# Fitting a minibinder to a siderophore-interacting protein

This site mixes exposed hydrocarbon and aromatic side chains with hydroxyls, backbone groups and charges. A binder must cover the greasy parts without leaving buried polar groups short of partners. The target is the C-terminal domain-containing siderophore-interacting protein from Actinomycetes, and the binder has 64 residues.

Target sequence: MGSKFRLPDPLPSEFIIFGDTASLSAINSLLDAIGDTPARVWLEWQRESDRDIPVHVSDTVTVTWLERINDGQLLREIAEQITCPPGAFAWVGCDGLTTRSIMQTIRGRHALPKTSIKAQAYWK

Starting binder: MKFSEEKLEEYLKKPPNMPEYERHAFLSFYLNSKNKDDLEALIKVLAKHNPKREKFFKKLIKAR

Predicted starting complex, target first:
Amino acid sequence: MGSKFRLPDPLPSEFIIFGDTASLSAINSLLDAIGDTPARVWLEWQRESDRDIPVHVSDTVTVTWLERINDGQLLREIAEQITCPPGAFAWVGCDGLTTRSIMQTIRGRHALPKTSIKAQAYWK
Amino acid sequence: MKFSEEKLEEYLKKPPNMPEYERHAFLSFYLNSKNKDDLEALIKVLAKHNPKREKFFKKLIKAR
Repeated sequence: MGSKFRLPDPLPSEFIIFGDTASLSAINSLLDAIGDTPARVWLEWQRESDRDIPVHVSDTVTVTWLERINDGQLLREIAEQITCPPGAFAWVGCDGLTTRSIMQTIRGRHALPKTSIKAQAYWK
Repeated sequence: MKFSEEKLEEYLKKPPNMPEYERHAFLSFYLNSKNKDDLEALIKVLAKHNPKREKFFKKLIKAR
């Protein structure tokens, strides 16, 4: 299994995805594999042109690009504020500190079990 | 593949002043390329901010 994340089985009710330009290739592979499963995607850009990179969206996927401010403050704030419905799966692929912070928030504040979270740092 | 992931990552450090996230973005797209169009779109974006690196990236794609 090259660089592919193994899909949860059964598929979750929804994917909650945090990433950036460095993880976008992996996110596109995930989006290609999930069929009609809903997904909410937040992507951090560092240069406005990062937003020109294709995201493999479908009718059930929403994508929000956010500027990287204060070492990932906006993504961390989104992770605190989102609703995690029962049966959601969280995929987090950011820089090391942002990835750890979001994983801790989702596991703690939103009480998502560890088996419903994939967190991997893509850069430092 | 001609390059191991580790060897390709080391090679991507050779251009001066390449931010770490750009190296990892290119590495991820290059290794994970179901679709050559996505990698070409990434290269176009990276070249907007450092045009001098465009030839370097295109050479790597061609050697693939």

Every structure and binding outcome here is a computer prediction, not a measurement. Each step mutates the reference, the best design so far, and its mutations are dropped unless the variant replaces it. Residues belong to the binder unless marked as the target's.

## Step 1

Problem: Consider H to Y at position 24 and A to V at 25. Do they raise, lower or preserve binding?

Solution: They greatly raise predicted binding, giving a new reference. Both sit in helix 2. Y24 gives up histidine's hydrogen bond to the target Y122 backbone, but keeps target W123 and reaches target M1. V25 covers target A22 as well as T21. Broader nonpolar packing probably helps.

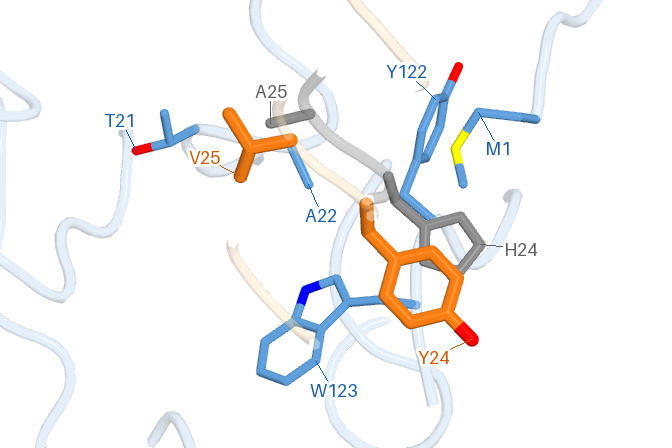
H to Y at 24 and A to V at 25, with old side chains gray, new ones orange, and target M1, T21, A22 and W123 blue. Throughout, dashed lines are the polar contacts of just the one model drawn; the text follows the consensus of the predictions, so the two can differ.

## Step 2

Problem: What would you expect from E to Q at position 5, Y to N at 21, D to L at 38 and H to Y at 49?

Solution: Probably much weaker binding, with no reliable pose. Y21 had packed against target A22, Q46 and W123, and D38 in helix 3 had hydrogen-bonded to target N28 and H56. Asparagine lacks the ring and leucine the oxygens, so either could matter.

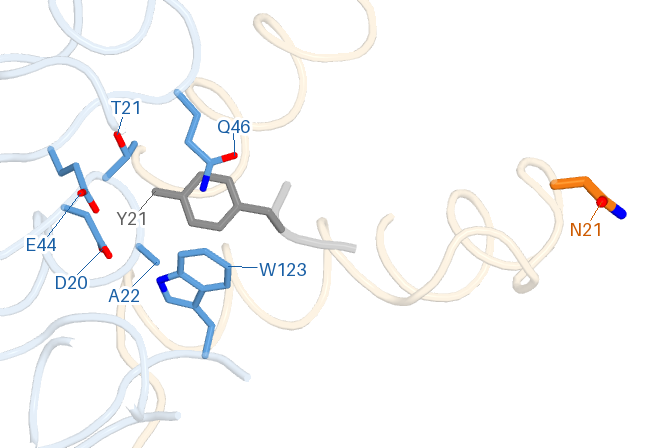
Y to N at 21, overlaid on the reference pose near target T21, Q46 and W123.

## Step 3

Problem: Do V to E at position 25 and A to E at 41 leave binding intact?

Solution: No, predicted binding is badly impaired and the placement becomes uncertain. V25 had covered target T21 and A22, while A41 lay near target D52. Burying a carboxylate, or bringing like charges together, may be costly.

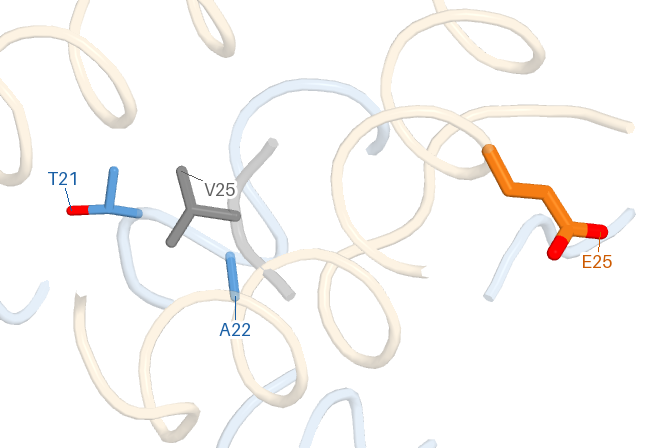
V to E at 25, overlaid on the reference pose near target T21 and A22.

## Step 4

Problem: Do E to N at position 5, P to L at 19, E to D at 22 and F to N at 29 strengthen binding?

Solution: No, predicted binding gets far weaker. The binder shifts, and none of these positions holds a stable contact. Losing the F29 ring from target L24, S25 and I53 is a plausible cause, though the salt bridge from position 22 to target R47 also disappears.

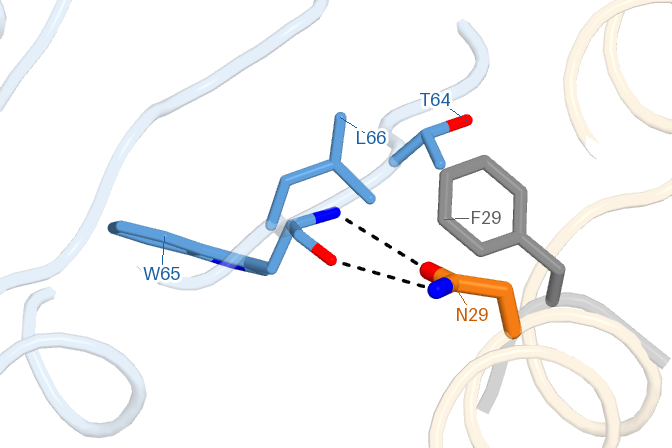
F to N at 29, with the old binder overlaid on the new pose near target T64, W65 and L66.

## Step 5

Problem: Would F to Y at position 3, P to D at 15, L to I at 27 and N to F at 32 disrupt binding?

Solution: No, they enhance predicted binding and become the reference. Loop positions 3 and 15 stay off the target, I27 keeps leucine's contact with target M1, and F32 only grazes the surface where asparagine met target G2. K48 gains a salt bridge to target D52, but the contacts offer no clear explanation.

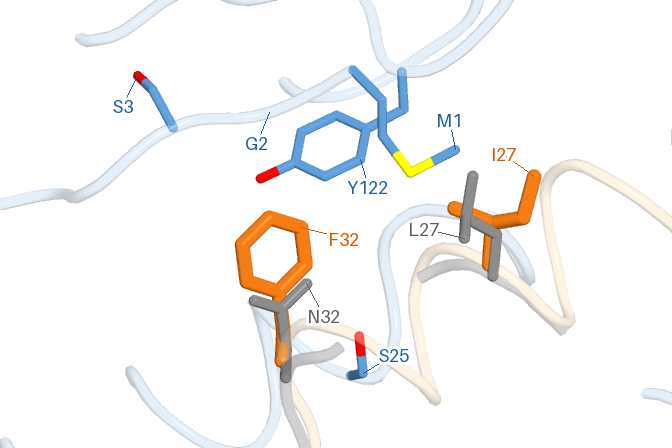
N to F at 32 and L to I at 27, near target M1, G2 and S25.

## Step 6

Problem: Consider E to D at position 22 and H to E at 49. Does binding rise, fall or hold?

Solution: It is predicted to rise, and both mutations join the reference. The shorter D22 keeps the salt bridge to target R47, while loop position 49 lets go of target R47 and S49. Y21 gains packing and a hydrogen bond with target A22, which may outweigh the loss of the K48 salt bridge.

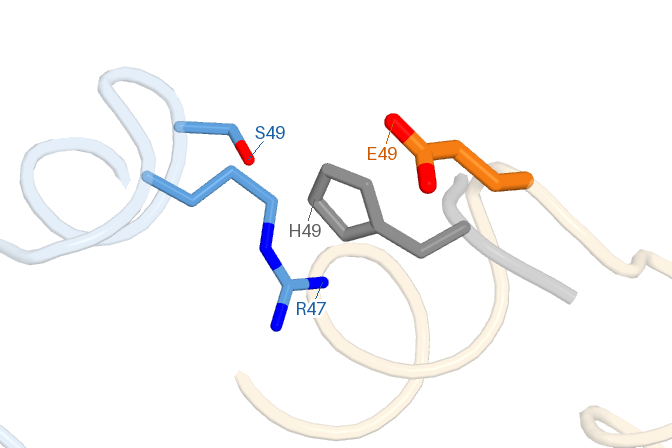
H to E at 49, near target R47 and S49.

## Step 7

Problem: What might D to E at position 22, Y to F at 24, S to N at 28 and R to F at 64 do?

Solution: Probably weaken binding greatly. E22 still pairs with target R47, and position 64 stays clear. N28 reaches target Y122 but loses one of serine's hydrogen bonds to target S25. Positions 24, 27 and 28 all release target M1, suggesting a looser fit.

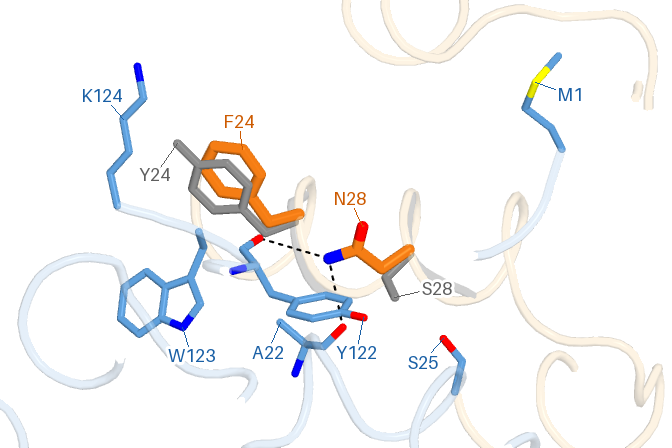
S to N at 28 and Y to F at 24, near target M1, S25, Y122 and W123.

## Step 8

Problem: Do Y to H at position 24, V to A at 25, S to N at 28 and N to S at 35 leave binding intact?

Solution: No, they impair predicted binding. H24 loses target M1, N28 drops a hydrogen bond to target S25, and S35 loses target H56. A25 keeps valine's partners with less surface. Several small losses may add up.

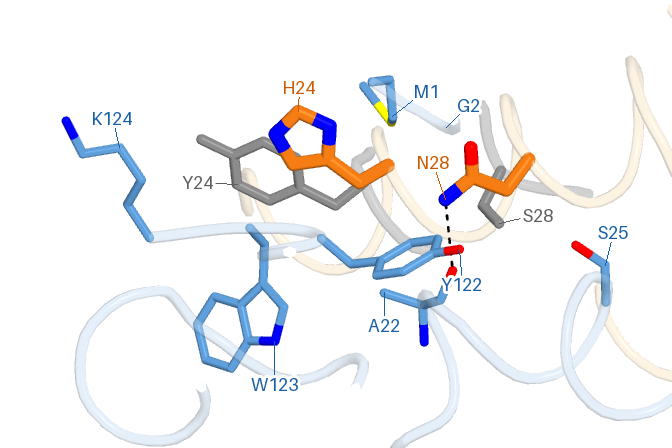
S to N at 28 and Y to H at 24, near target M1, S25 and W123.

## Step 9

Problem: Do Y to W at position 24, A to N at 41, V to M at 45 and K to M at 48 strengthen binding?

Solution: No, predicted binding gets weaker. W24 keeps tyrosine's partners, while N41 and M48 settle against target P54 and S49, respectively. M45 trades target I53 for D50 and loses a backbone hydrogen bond with target R47, so compact valine may fit helix 3's contact better.

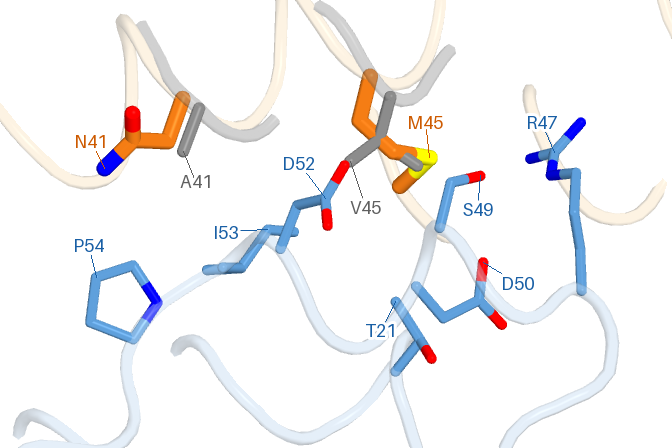
V to M at 45 and A to N at 41, near target S49, D50, I53 and P54.

## Step 10

Problem: Would F to V at position 32 and L to R at 42 disrupt binding?

Solution: Yes, severely in the prediction, which finds no dependable pose. Both original residues only brush the target, so contacts explain little. Valine may destabilize helix 2, or arginine may sit poorly beside nonpolar target I53.

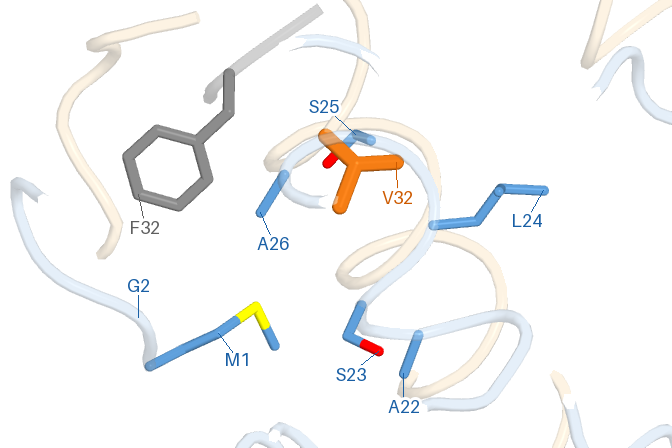
F to V at 32, overlaid on the reference pose near target M1, G2 and S25.

## Step 11

Problem: Consider S to F at position 28 and D to K at 38. Do they raise, lower or preserve binding?

Solution: They lower predicted binding sharply, leaving the pose unresolved. S28 had hydrogen-bonded to target A22 and S25, where a ring probably lacks room. Lysine reverses the charge facing target N28 and H56.

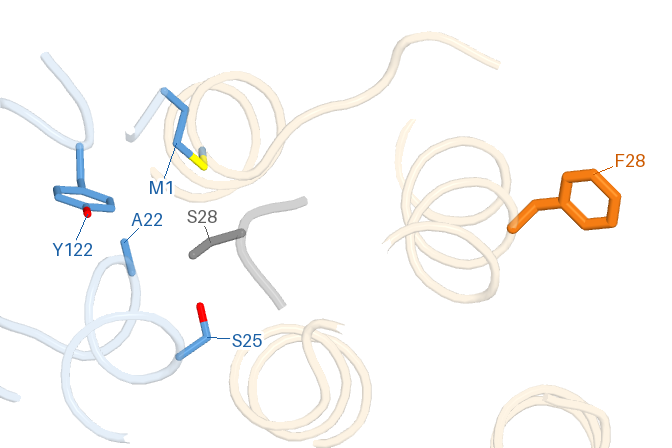
S to F at 28, overlaid on the reference pose near target A22 and S25.

## Step 12

Problem: What would you expect from V to H at position 25, N to H at 35, D to S at 38 and V to H at 45?

Solution: Probably far weaker binding, without a trustworthy pose. Polar rings replace the valines that covered target T21, A22 and I53. Both N35 and D38 had met target H56, and serine may be too short to reach it.

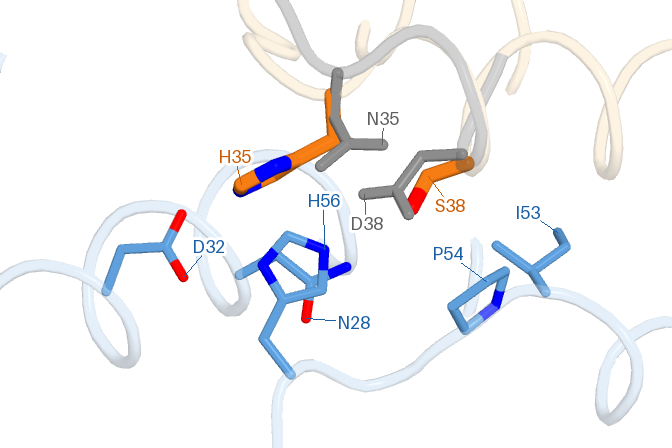
D to S at 38 and N to H at 35, overlaid on the reference pose near target N28 and H56.

## Step 13

Problem: Do V to A at position 25 and F to L at 32 leave binding intact?

Solution: No, predicted binding declines. L32 gains packing on target G2 and A26, and A25 still meets target T21 and A22, but perhaps fills the space less well. Nearby, Y21 loses its hydrogen bond to target A22.

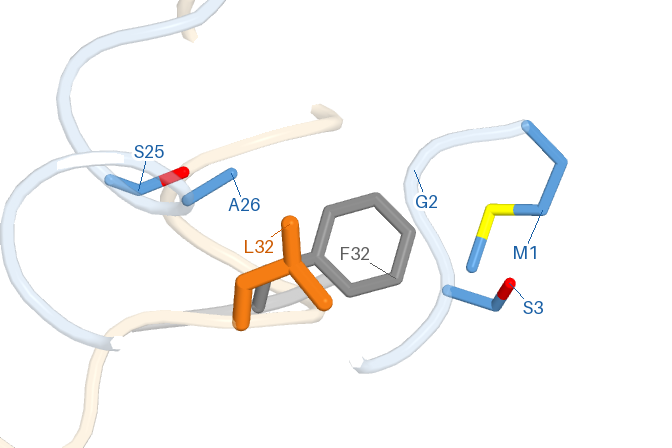
F to L at 32, near target G2 and A26.

## Step 14

Problem: Do V to L at position 25 and L to I at 46 strengthen binding?

Solution: No, binding is predicted to weaken. Position 46 still only skims target R47. L25 keeps valine's partners, but Y21 loses its hydrogen bonds to the backbone of target T21 and A22. The longer leucine may displace it.

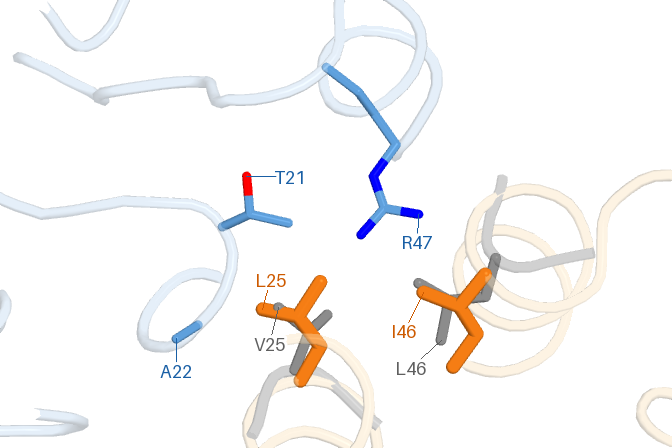
V to L at 25 and L to I at 46, near target T21, A22 and R47.

## Step 15

Problem: Would Y to A at position 24 and S to T at 33 disrupt binding?

Solution: Yes, predicted binding drops. Position 33 remains marginal, whereas A24 loses target M1 and scarcely reaches target W123. I27 and S28 also release target M1, so the missing ring is the likelier cause.

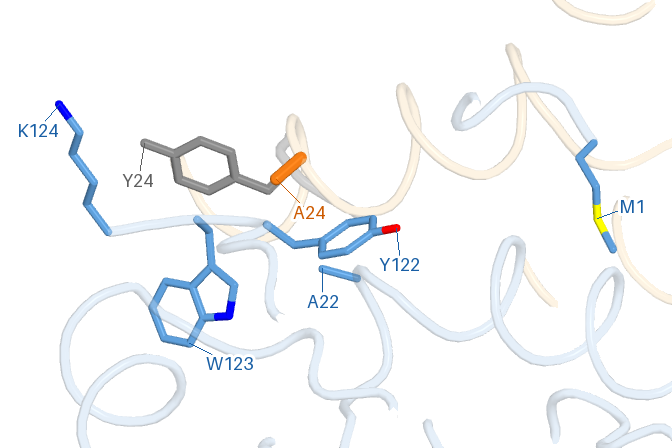
Y to A at 24, near target M1, Y122 and W123.

## Step 16

Problem: Consider F to E at position 29 and D to N at 38. Does binding rise, fall or hold?

Solution: It falls steeply in the prediction, and no convincing pose emerges. Glutamate brings charge where F29 covered nonpolar target L24 and I53, while asparagine removes the charge beside target H56. Either could be responsible.

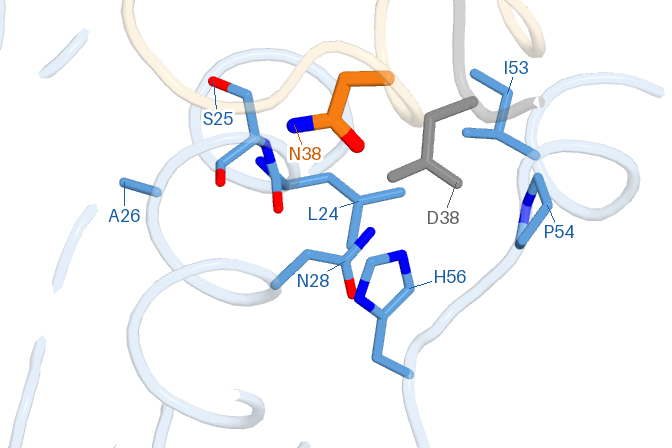
D to N at 38, overlaid on the reference pose near target N28 and H56.

## Step 17

Problem: What might Y to L at position 24, S to V at 28, D to L at 38 and L to Q at 46 do?

Solution: Probably weaken binding drastically, with the placement in doubt. The ring against target W123 goes, as do the side-chain oxygens facing target S25, N28 and H56. Hydrocarbon cannot replace their hydrogen bonds.

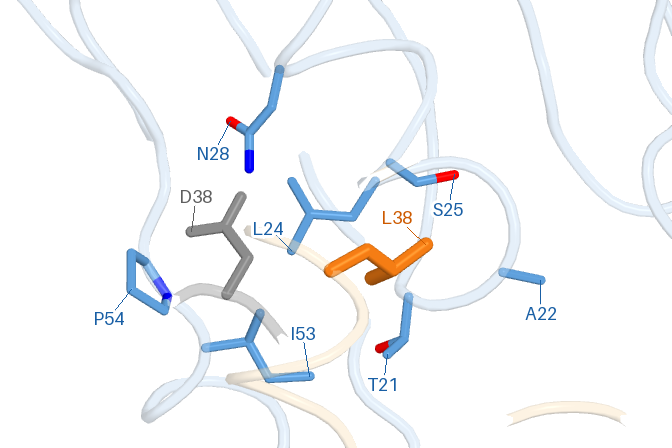
D to L at 38, overlaid on the reference pose near target S25 and N28.

## Step 18

Problem: Do F to V at position 29, D to N at 38, A to I at 41 and L to K at 42 leave binding intact?

Solution: No, predicted binding is heavily impaired, with no credible pose. Valine offers less surface to target L24 and I53, and position 38 loses its charge. Added bulk at 41 and charge at 42, both near target I53, may contribute.

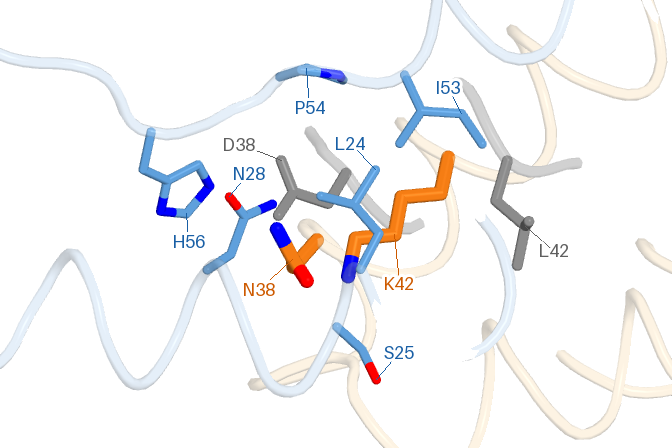
D to N at 38 and L to K at 42, overlaid on the reference pose near target N28, I53 and H56.

## What this target wants

The best design comes from step 6 and carries the mutations of steps 1, 5 and 6. It has a confidently modelled interface and is predicted to bind far better than the start.

Final binder: MKYSEEKLEEYLKKDPNMPEYDRYVFISFYLFSKNKDDLEALIKVLAKENPKREKFFKKLIKAR

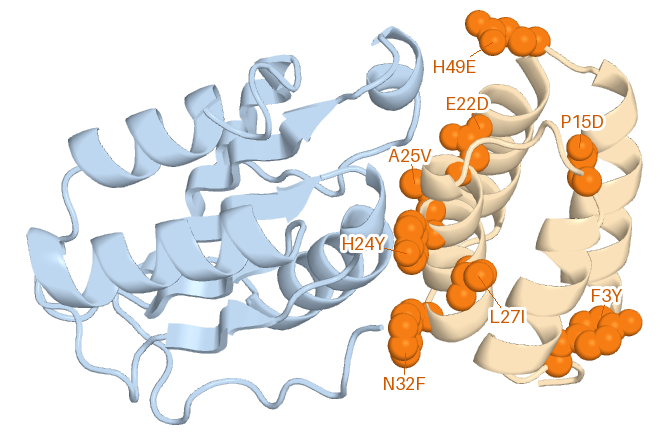
The final complex, with the target pale blue, the binder pale orange and side chains changed from the start as orange spheres.

The predictions favor helix 2 as the main contact surface. They favor tyrosines at 21 and 24 against target W123, a mid-sized valine at 25 over target T21 and A22, and phenylalanine at 29 on target L24 and I53. I27 adds packing on target M1, and V45 in helix 3 on target S49 and I53.

The favored polar groups are an acid at 22 for target R47, a small serine at 28 for target A22 and S25, and aspartate at 38 for target N28 and H56.

The predictions argue against charge at 25 or 29, bulk at 28, removing the ring at 24, and replacing D38. Because mutations always come in groups, each of these single-position preferences remains an inference.